Designing a minibinder for an ASCH domain-containing protein

The target is an ASCH domain-containing protein from Lentisphaerota, possibly just one domain of it: MKVLSVRQPWAWLIVSGFKNIENRTWKTDYRGELFIHASQGFDWTALEWLEQFWEYQTLVCRHFGIRGPSITMRKEEFGAIVGYADLTDCVRNANSIWAMPGCWHWELHRALQLAPIQMKGRLGIFEIPEPEALR

The starting minibinder is: DEEDLEDILEEIAEGKSLDEKIDILLKEIKEGYWLRALIIFHRIYKYSNPEERERVKRRLEEDDDENVKEALEFMYNN

A model of the two together, with the target as the first chain:
């Protein structure tokens, strides 16, 4: 299985289906299922952005009379595999609010959240054996 | 039924005392919804003066709950 370590809350945003771009300074030729490992780190600069993003999500859901998704990230979602997505492309000019200028834009689709599996992360895309528990 | 996070943030901005805001923060920490708690903590701090920020810290330090102890370490040393 191919795994990529990502800081919180970005890992949660990916596996919950909100964030469709992972920004890296390096490209990859890998395509297919990519397991997302939430590292021990937290990006505090994300909180101001998340407050605004979540306000918008709430307004949209209220306009259509629907219940929006909840923020469900728990403390166990650090140092763990938290889900997977399909890595479909790696480009420099993705058209997404999540794409940072000057980065390679790893396009992610069909995200799925998993119950956390505690594990240490590694740099880059790393491979673990496909354990029977991770089907 | 989980209360809407936007409603909580609006209440914090309007008519809650500092101690009531801290009670809300502590509840979210104890329930284990850490990203919600971090967002609430950020909002409280954003509109707090130095004395109020110190009181937030003291209230977290005084709580014996293990989730609160972990959250305090995370919030002030990460």
């Amino acid at each position: 299985m191919k795994v990529l370590s990502v800081r919180q809350p970005w890992a949660w945003l990916i596996v919950s289906g909100f964030k469709n771009i992972e920004n890296r300074t390096w490209k990859t030729d890998y395509r297919g299922e990519l397991f997302i490992h939430a590292s021990q780190g937290f990006d505090w600069t994300a909180l101001e952005w998340l407050e605004q993003f979540w306000e918008y999500q709430t307004l949209v859901c209220r306009h259509f009379g629907i219940r929006g998704p909840s923020i469900t990230m728990r403390k166990e979602e650090f140092g763990a595999i938290v889900g997977y997505a399909d890595l479909t492309d790696c480009v420099r000019n993705a058209n997404s609010i999540w794409a940072m200028p000057g980065c390679w834009h790893w396009e992610l689709h069909r995200a799925l959240q998993l119950a956390p599996i505690q594990m240490k992360g590694r740099l880059g895309i790393f491979e673990i054996p496909e354990p029977e528990a991770l089907r | 039924d989980e209360e809407d996070l936007e409603d909580i943030l609006e209440e914090i901005a309007e008519g809650k005392s500092l101690d009531e805001k801290i009670d809300i923060l502590l509840k979210e920490i104890k329930e284990g919804y850490w990203l919600r708690a971090l967002i609430i903590f950020h909002r409280i701090y954003k509109y707090s003066n130095p004395e109020e920020r110190e009181r937030v810290k003291r209230r977290l330090e005084e709580d014996d709950d293990e989730n609160v102890k972990e959250a305090l370490e995370f919030m002030y040393n990460n």

Every structure and binding outcome here comes from prediction, and none has been measured.

What happens when the starting binder receives Asp7Phe and Leu38Ser? Predicted affinity is lower. Asp7, in the first helix, forms a salt bridge with target Arg62 that uncharged phenylalanine cannot keep. Leu38, in the third helix, rests against target Phe42, Trp44 and Leu47, whereas the small, polar serine no longer reaches Leu47. Either loss could matter, and the starting design remains the current lead.

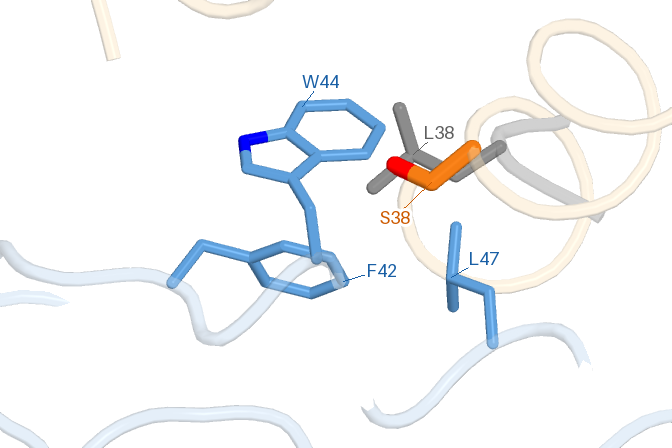
Leu38Ser beside target Phe42, Trp44 and Leu47, with the old side chain in gray, the new one in orange and target residues in blue. Here and below, any dashes link polar atoms that lie close in one sampled model; the text counts only contacts that most of the models share.

How do Asp7Glu and Arg36Tyr fare? They are predicted to destabilize the complex severely. In the current lead, Asp7 pairs with target Arg62, and Arg36, in the third helix, lies against target Ile71. The variant cannot be placed reliably, so its contacts offer no explanation. Glutamate keeps the charge, making the rigid tyrosine ring the more drastic substitution, but neither is tested alone.

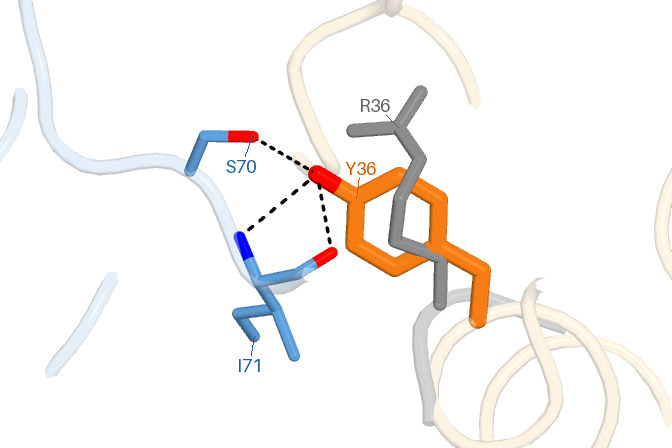
Arg36Tyr near target Ser70 and Ile71.

What follows from Asp7His with Phe74Val? The modelled interface deteriorates. Histidine gives up the salt bridge to target Arg62. Phe74, in the binder's fifth helix, nestles among target Phe42, Trp44 and Phe78, while valine only grazes Phe42 and Trp44. It is probably too short to fill this aromatic patch, though the lost charge pair may also contribute.

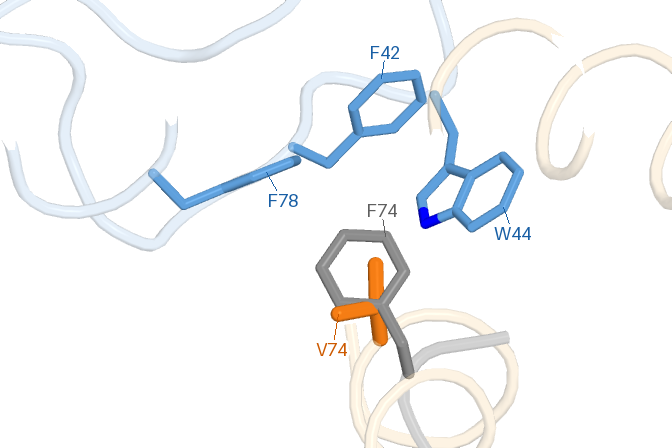
Phe74Val with target Phe42, Trp44 and Phe78.

What if Arg36Tyr is paired with Glu10Trp? Predicted affinity is far lower, and no dependable binding arrangement emerges. Glu10, in the first helix, has only a marginal contact with target Arg62 to lose. Since Arg36Tyr is common to this step and an earlier large setback, a ring beside target Ile71 is the likelier cause.

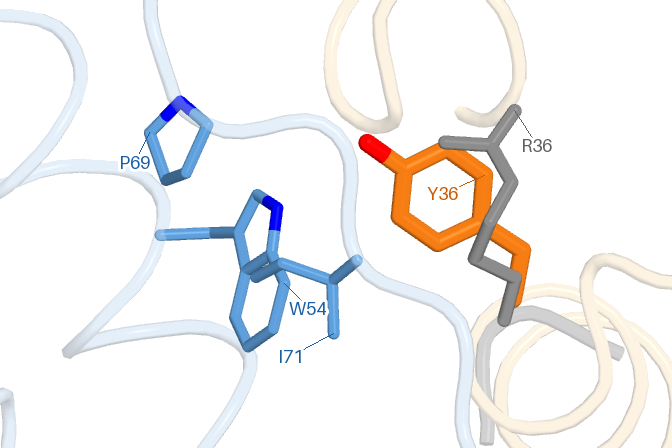
Arg36Tyr among target Trp54, Pro69 and Ile71.

How does the binder respond to Asp4Glu and Trp34Phe? The pair is expected to enhance affinity. In the N-terminal loop, the longer Glu4 keeps the salt bridge to target Arg62, adds contact with Arg67 and hydrogen-bonds to the backbone of Gly68. Phe34, in the third helix, preserves the backbone hydrogen bond to target Met73. Where tryptophan leans only on target Lys75, the smaller ring also meets Met73, Arg74 and Phe78, suggesting a snugger fit. Both mutations enter the current lead.

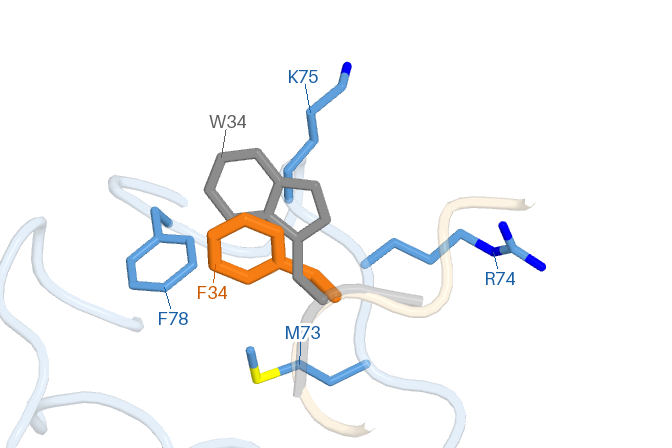
Trp34Phe alongside target Met73, Arg74, Lys75 and Phe78.

What comes of Phe34Trp together with Asn67Asp? This step is predicted to be damaging. Asp67, in the fifth helix, turns a faint contact with target Lys75 into a salt bridge. However, the restored tryptophan loses side-chain packing with target Met73, Arg74 and Phe78, and binder Glu4 loses its bridge to target Arg62. The new charge pair apparently does not compensate, so the current lead keeps Phe34.

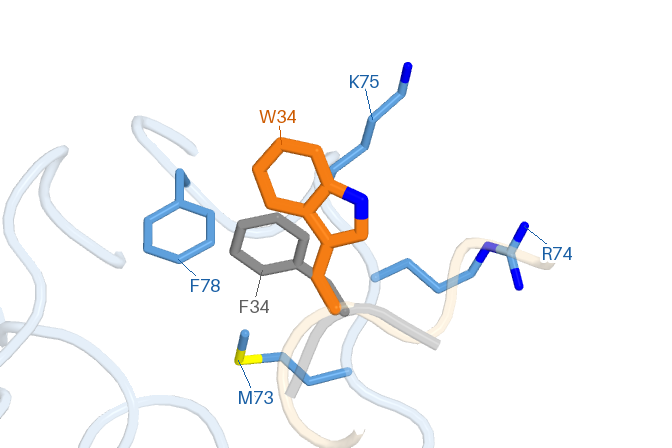
Phe34Trp against target Met73, Arg74, Lys75 and Phe78.

What is the effect of Leu5Pro and Phe74Met? They are expected to reduce affinity sharply, and the variant has no trustworthy placement. Leu5 normally touches target Trp54 from the first helix, which proline could distort. Methionine is hydrophobic but lacks the flat ring that Phe74 presents to target Phe42, Trp44 and Phe78. Both explanations remain conjecture.

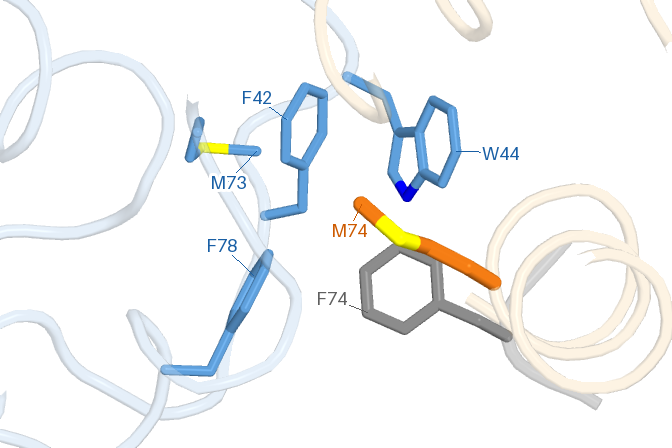
Phe74Met near target Phe42, Trp44, Met73 and Phe78.

Where do Asp1Glu and Phe34Leu leave the design? Predicted affinity is about the same. At the N-terminus, Glu1 adds a salt bridge to the existing contact with target Arg67. Leu34 retains the backbone bond to target Met73 and still meets Lys75 and Phe78, though its side chain leaves Met73 and Arg74. A compact hydrophobic residue may suffice here, or a gain may offset a loss. The current lead is unchanged.

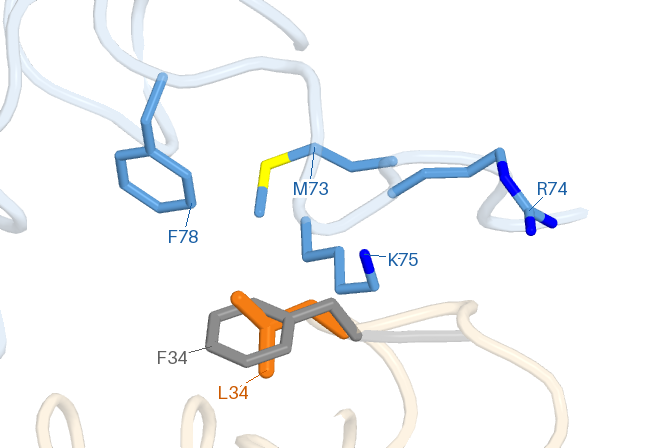
Phe34Leu with target Met73, Arg74, Lys75 and Phe78.

What do Asp1Asn and Leu35His do? The modelled interface deteriorates badly, leaving the binder's position uncertain. Asp1 merely touches target Arg67, whereas Leu35, in the third helix, fills a pocket lined by target Pro9, Trp12, Phe42, Leu50, Ile71 and Met73. Burying polar histidine in such oily surroundings is probably the larger cost.

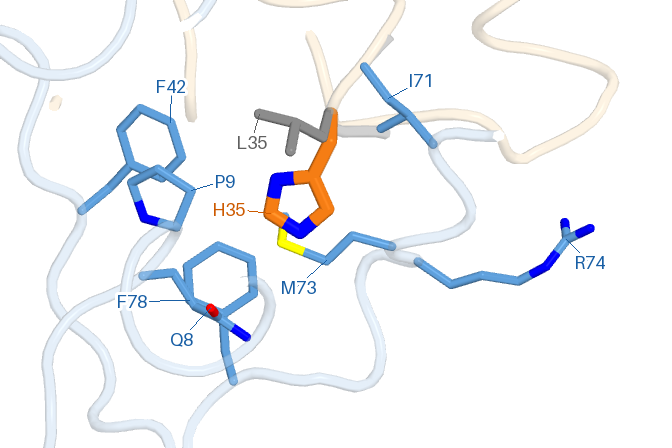
Leu35His, overlaid on the earlier design's pose, near target Pro9, Phe42, Ile71 and Met73.

How does Phe34Tyr perform alongside Arg36Leu? The combination is predicted to destabilize the complex. Tyr34 keeps the backbone bond to target Met73 and contact with Arg74 and Lys75, but loses packing with Met73 and Phe78. Its hydroxyl may suit this hydrophobic spot poorly. Leu36 also scarcely reaches target Ile71, so the loss cannot be assigned to either alone.

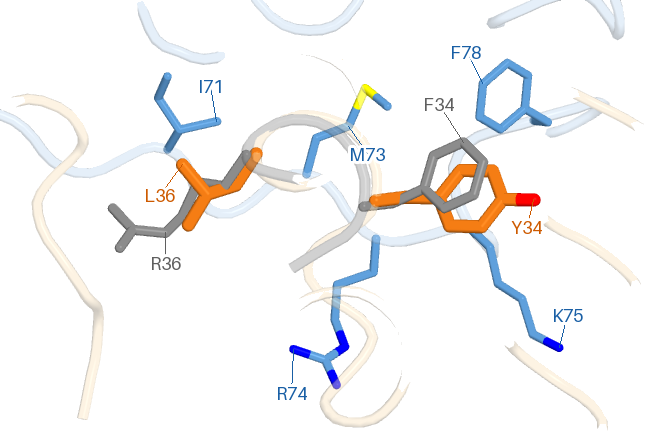
Phe34Tyr and Arg36Leu with target Ile71, Met73, Arg74, Lys75 and Phe78.

What about Glu6Tyr with Arg36Met? These are predicted to be tolerated, with no clear gain. Glu6, in the first helix, lies against target Glu55 and Thr58, close to Glu55's like charge. Tyrosine removes that repulsion and extends to target Leu59, while Met36 only brushes target Ile71. The effects may cancel, and neither mutation is kept.

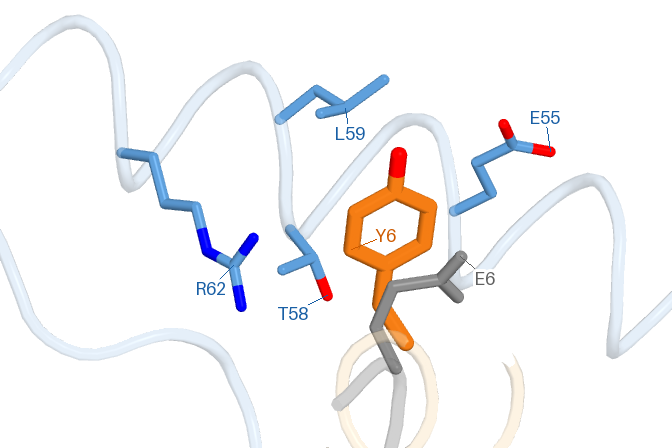
Glu6Tyr beside target Glu55, Thr58, Leu59 and Arg62.

What results from Ile39Leu and Asn78Gln? Predicted affinity is higher. Ile39, in the third helix, contacts target Leu50 and Glu51. Leucine, which branches farther from the backbone, reaches Leu47 as well. At the C-terminus, the longer Gln78 settles against target Trp44, which asparagine only skims, and binder Lys46 gains a salt bridge to target Glu51. Fuller packing plausibly explains the result, and both mutations join the current lead.

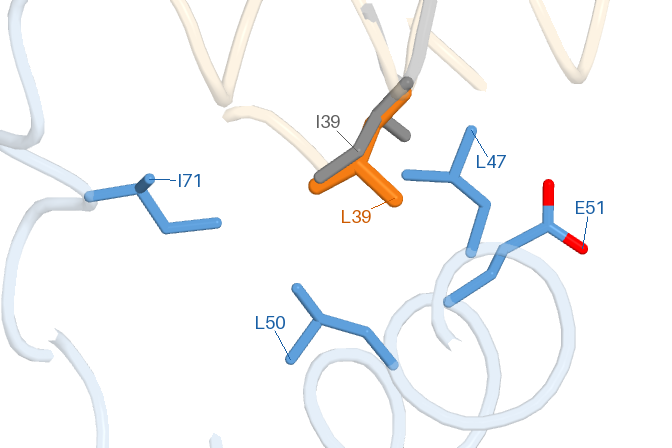
Ile39Leu among target Leu47, Leu50, Glu51 and Ile71.

How do Asp1Gln and Leu5Val compare with that design? They are expected to reduce affinity. Position 1 hardly engages target Arg67 with either side chain. Val5 trades contact with target Trp54 for Ile71, and neighbouring binder Glu4 loses its hold on target Arg62 and Arg67. Valine may be too short to support this end of the binder.

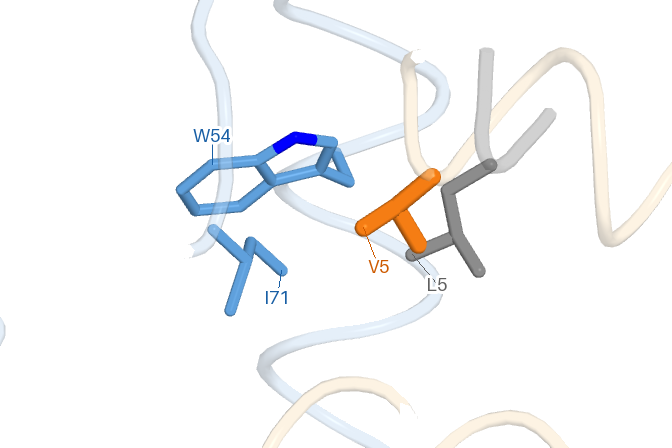
Leu5Val with target Trp54 and Ile71.

What happens with Leu5Ile and Glu70Phe? They are predicted to stabilize the complex. Ile5 keeps leucine's contact with target Trp54 and adds Ile71, spanning hydrophobic residues that valine does not reach together. Phe70, in the fifth helix, gives up a salt bridge to target Lys75 but still lies against it, presumably along its hydrocarbon stem. The current lead takes both mutations, with their separate contributions unknown.

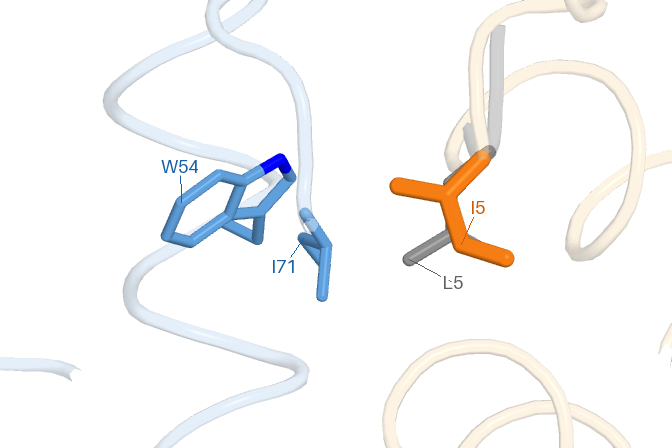
Leu5Ile with target Trp54 and Ile71.

How does the complex respond to Leu35Phe and Phe74Glu? Predicted affinity is much lower, and the model finds no convincing way to seat the binder. Phenylalanine may overfill the pocket that Leu35 occupies around target Pro9, Trp12 and Met73. Glutamate would put a charge into the aromatic patch of target Phe42, Trp44 and Phe78. Either could account for the result.

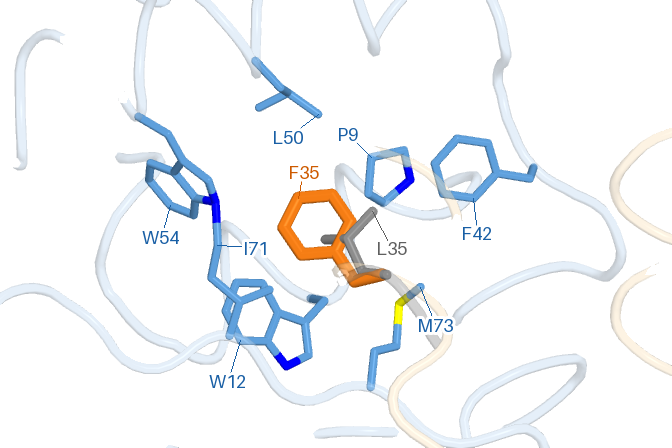
Leu35Phe amid target Pro9, Trp12, Phe42, Leu50, Ile71 and Met73.

What is the outcome of Asp7Glu with Lys46Met? The modelled interface deteriorates. Despite its unchanged charge, Glu7 makes only fleeting contact with target Arg62, suggesting that length matters. Lys46, in the third helix, bridges to target Glu48 and Glu51, and neutral methionine engages neither. Binder His42 also loses its hydrogen bond to target Glu48, so polar contacts thin out in separate regions.

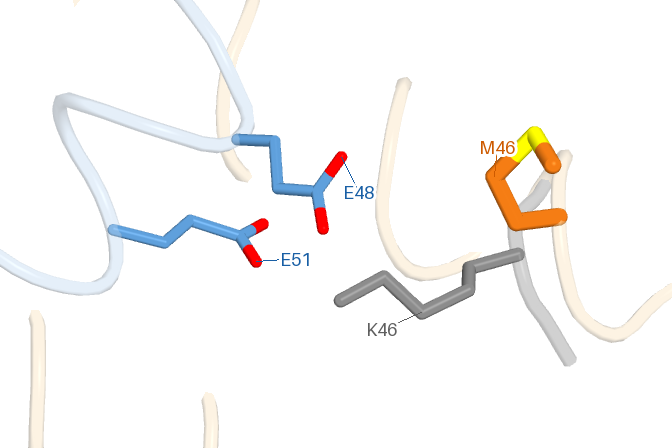
Lys46Met opposite target Glu48 and Glu51.

What do Asp1Met and Asp65Asn bring? Predicted affinity is essentially unchanged. Neither aspartate has a lasting target contact in the current lead. Met1 comes to rest on target Arg67, while Asn65, also in a loop, stays out of the interface. Both positions appear peripheral, and the mutations are not carried forward.

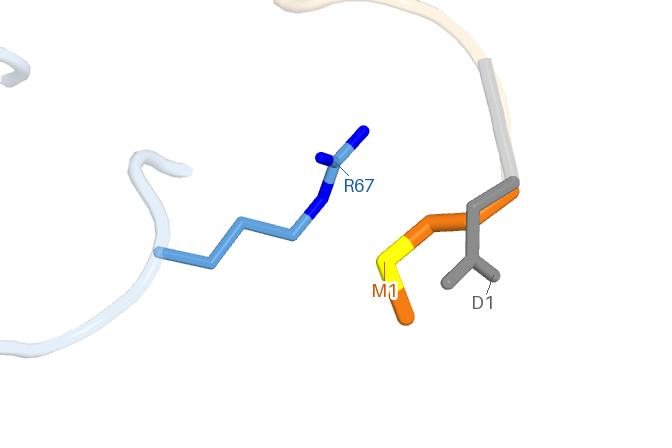
Asp1Met next to target Arg67.

How do Glu6Asp and Leu39Tyr work together? They are predicted to be highly damaging. Asp6 leaves target Glu55 and forms a salt bridge with Arg62, but binder Glu4 switches from that arginine to target Arg67. Tyr39 meets target Glu51 and Trp54 while abandoning Leu47 and Leu50. Binder Leu35 and Leu38 also lose contact with target Leu50 and Leu47, respectively, suggesting that the larger ring disturbs the central packing.

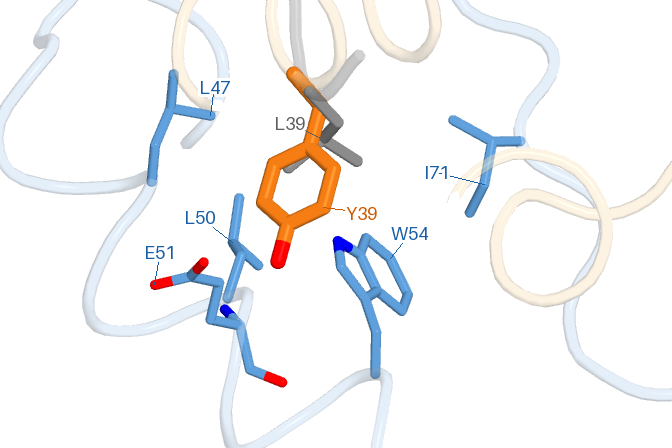
Leu39Tyr near target Leu47, Leu50, Glu51, Trp54 and Ile71.

What follows from Glu6Leu and Arg36Trp? The pair is expected to reduce affinity greatly. Leu6 touches target Thr58 but no longer Glu55, Trp36 still meets target Ile71, and binder Glu4 loses its contacts with target Arg62 and Arg67. These changes do not fully explain so large a drop, although the tyrosine variants also point to trouble with rings at position 36.

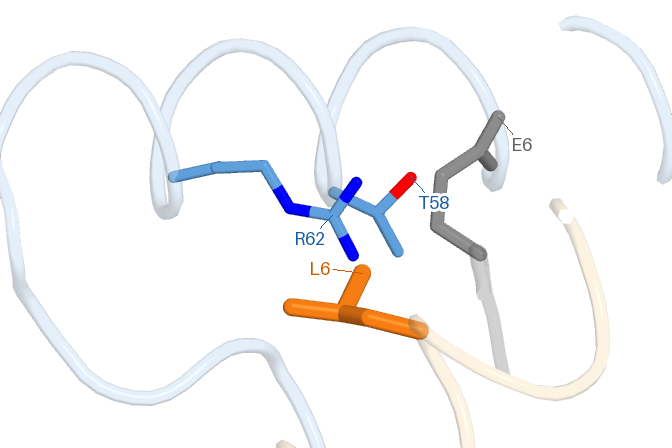
Glu6Leu with target Thr58 and Arg62, the old binder overlaid on the new pose.

The best design overall carries Asp4Glu, Leu5Ile, Trp34Phe, Ile39Leu, Glu70Phe and Asn78Gln. Its interface is confidently modelled, and its predicted affinity is far higher than that of the starting binder.

Its sequence is: DEEEIEDILEEIAEGKSLDEKIDILLKEIKEGYFLRALLIFHRIYKYSNPEERERVKRRLEEDDDENVKFALEFMYNQ

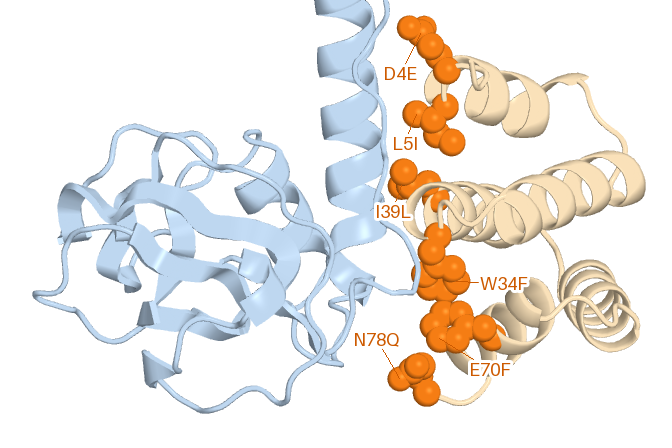
The final complex, with the target in pale blue, the binder in pale orange and side chains that differ from the start as orange spheres.

What does this target want from a binder? With the caution that mutations always come in pairs, the predictions favor a closely fitted hydrophobic centre. Leu35 fills the pocket around target Pro9, Trp12 and Met73, while Leu38 and Leu39 cover target Leu47 and its neighbours. Phe74 meets target Phe42, Trp44 and Phe78, and Ile5 spans target Trp54 and Ile71. Position 34, whose backbone bonds to target Met73, suits phenylalanine or possibly leucine.

Around this centre, the predictions favor complementary charges of suitable length: Glu4 and Asp7 for target Arg62, and Arg43 and Lys46 for the acidic patch of target Glu48 and Glu51. A salt bridge to target Lys75 appears dispensable, with Phe70 lying against it instead. Gln78's contact with target Trp44 does not persist in the final model, and positions 1 and 65 seem to matter little.

The predictions argue against rings at positions 35, 36 and 39, tryptophan or tyrosine at 34, valine or proline at 5, and serine at 38. They also discourage giving up Asp7, the charge of Lys46 or the aromatic ring of Phe74.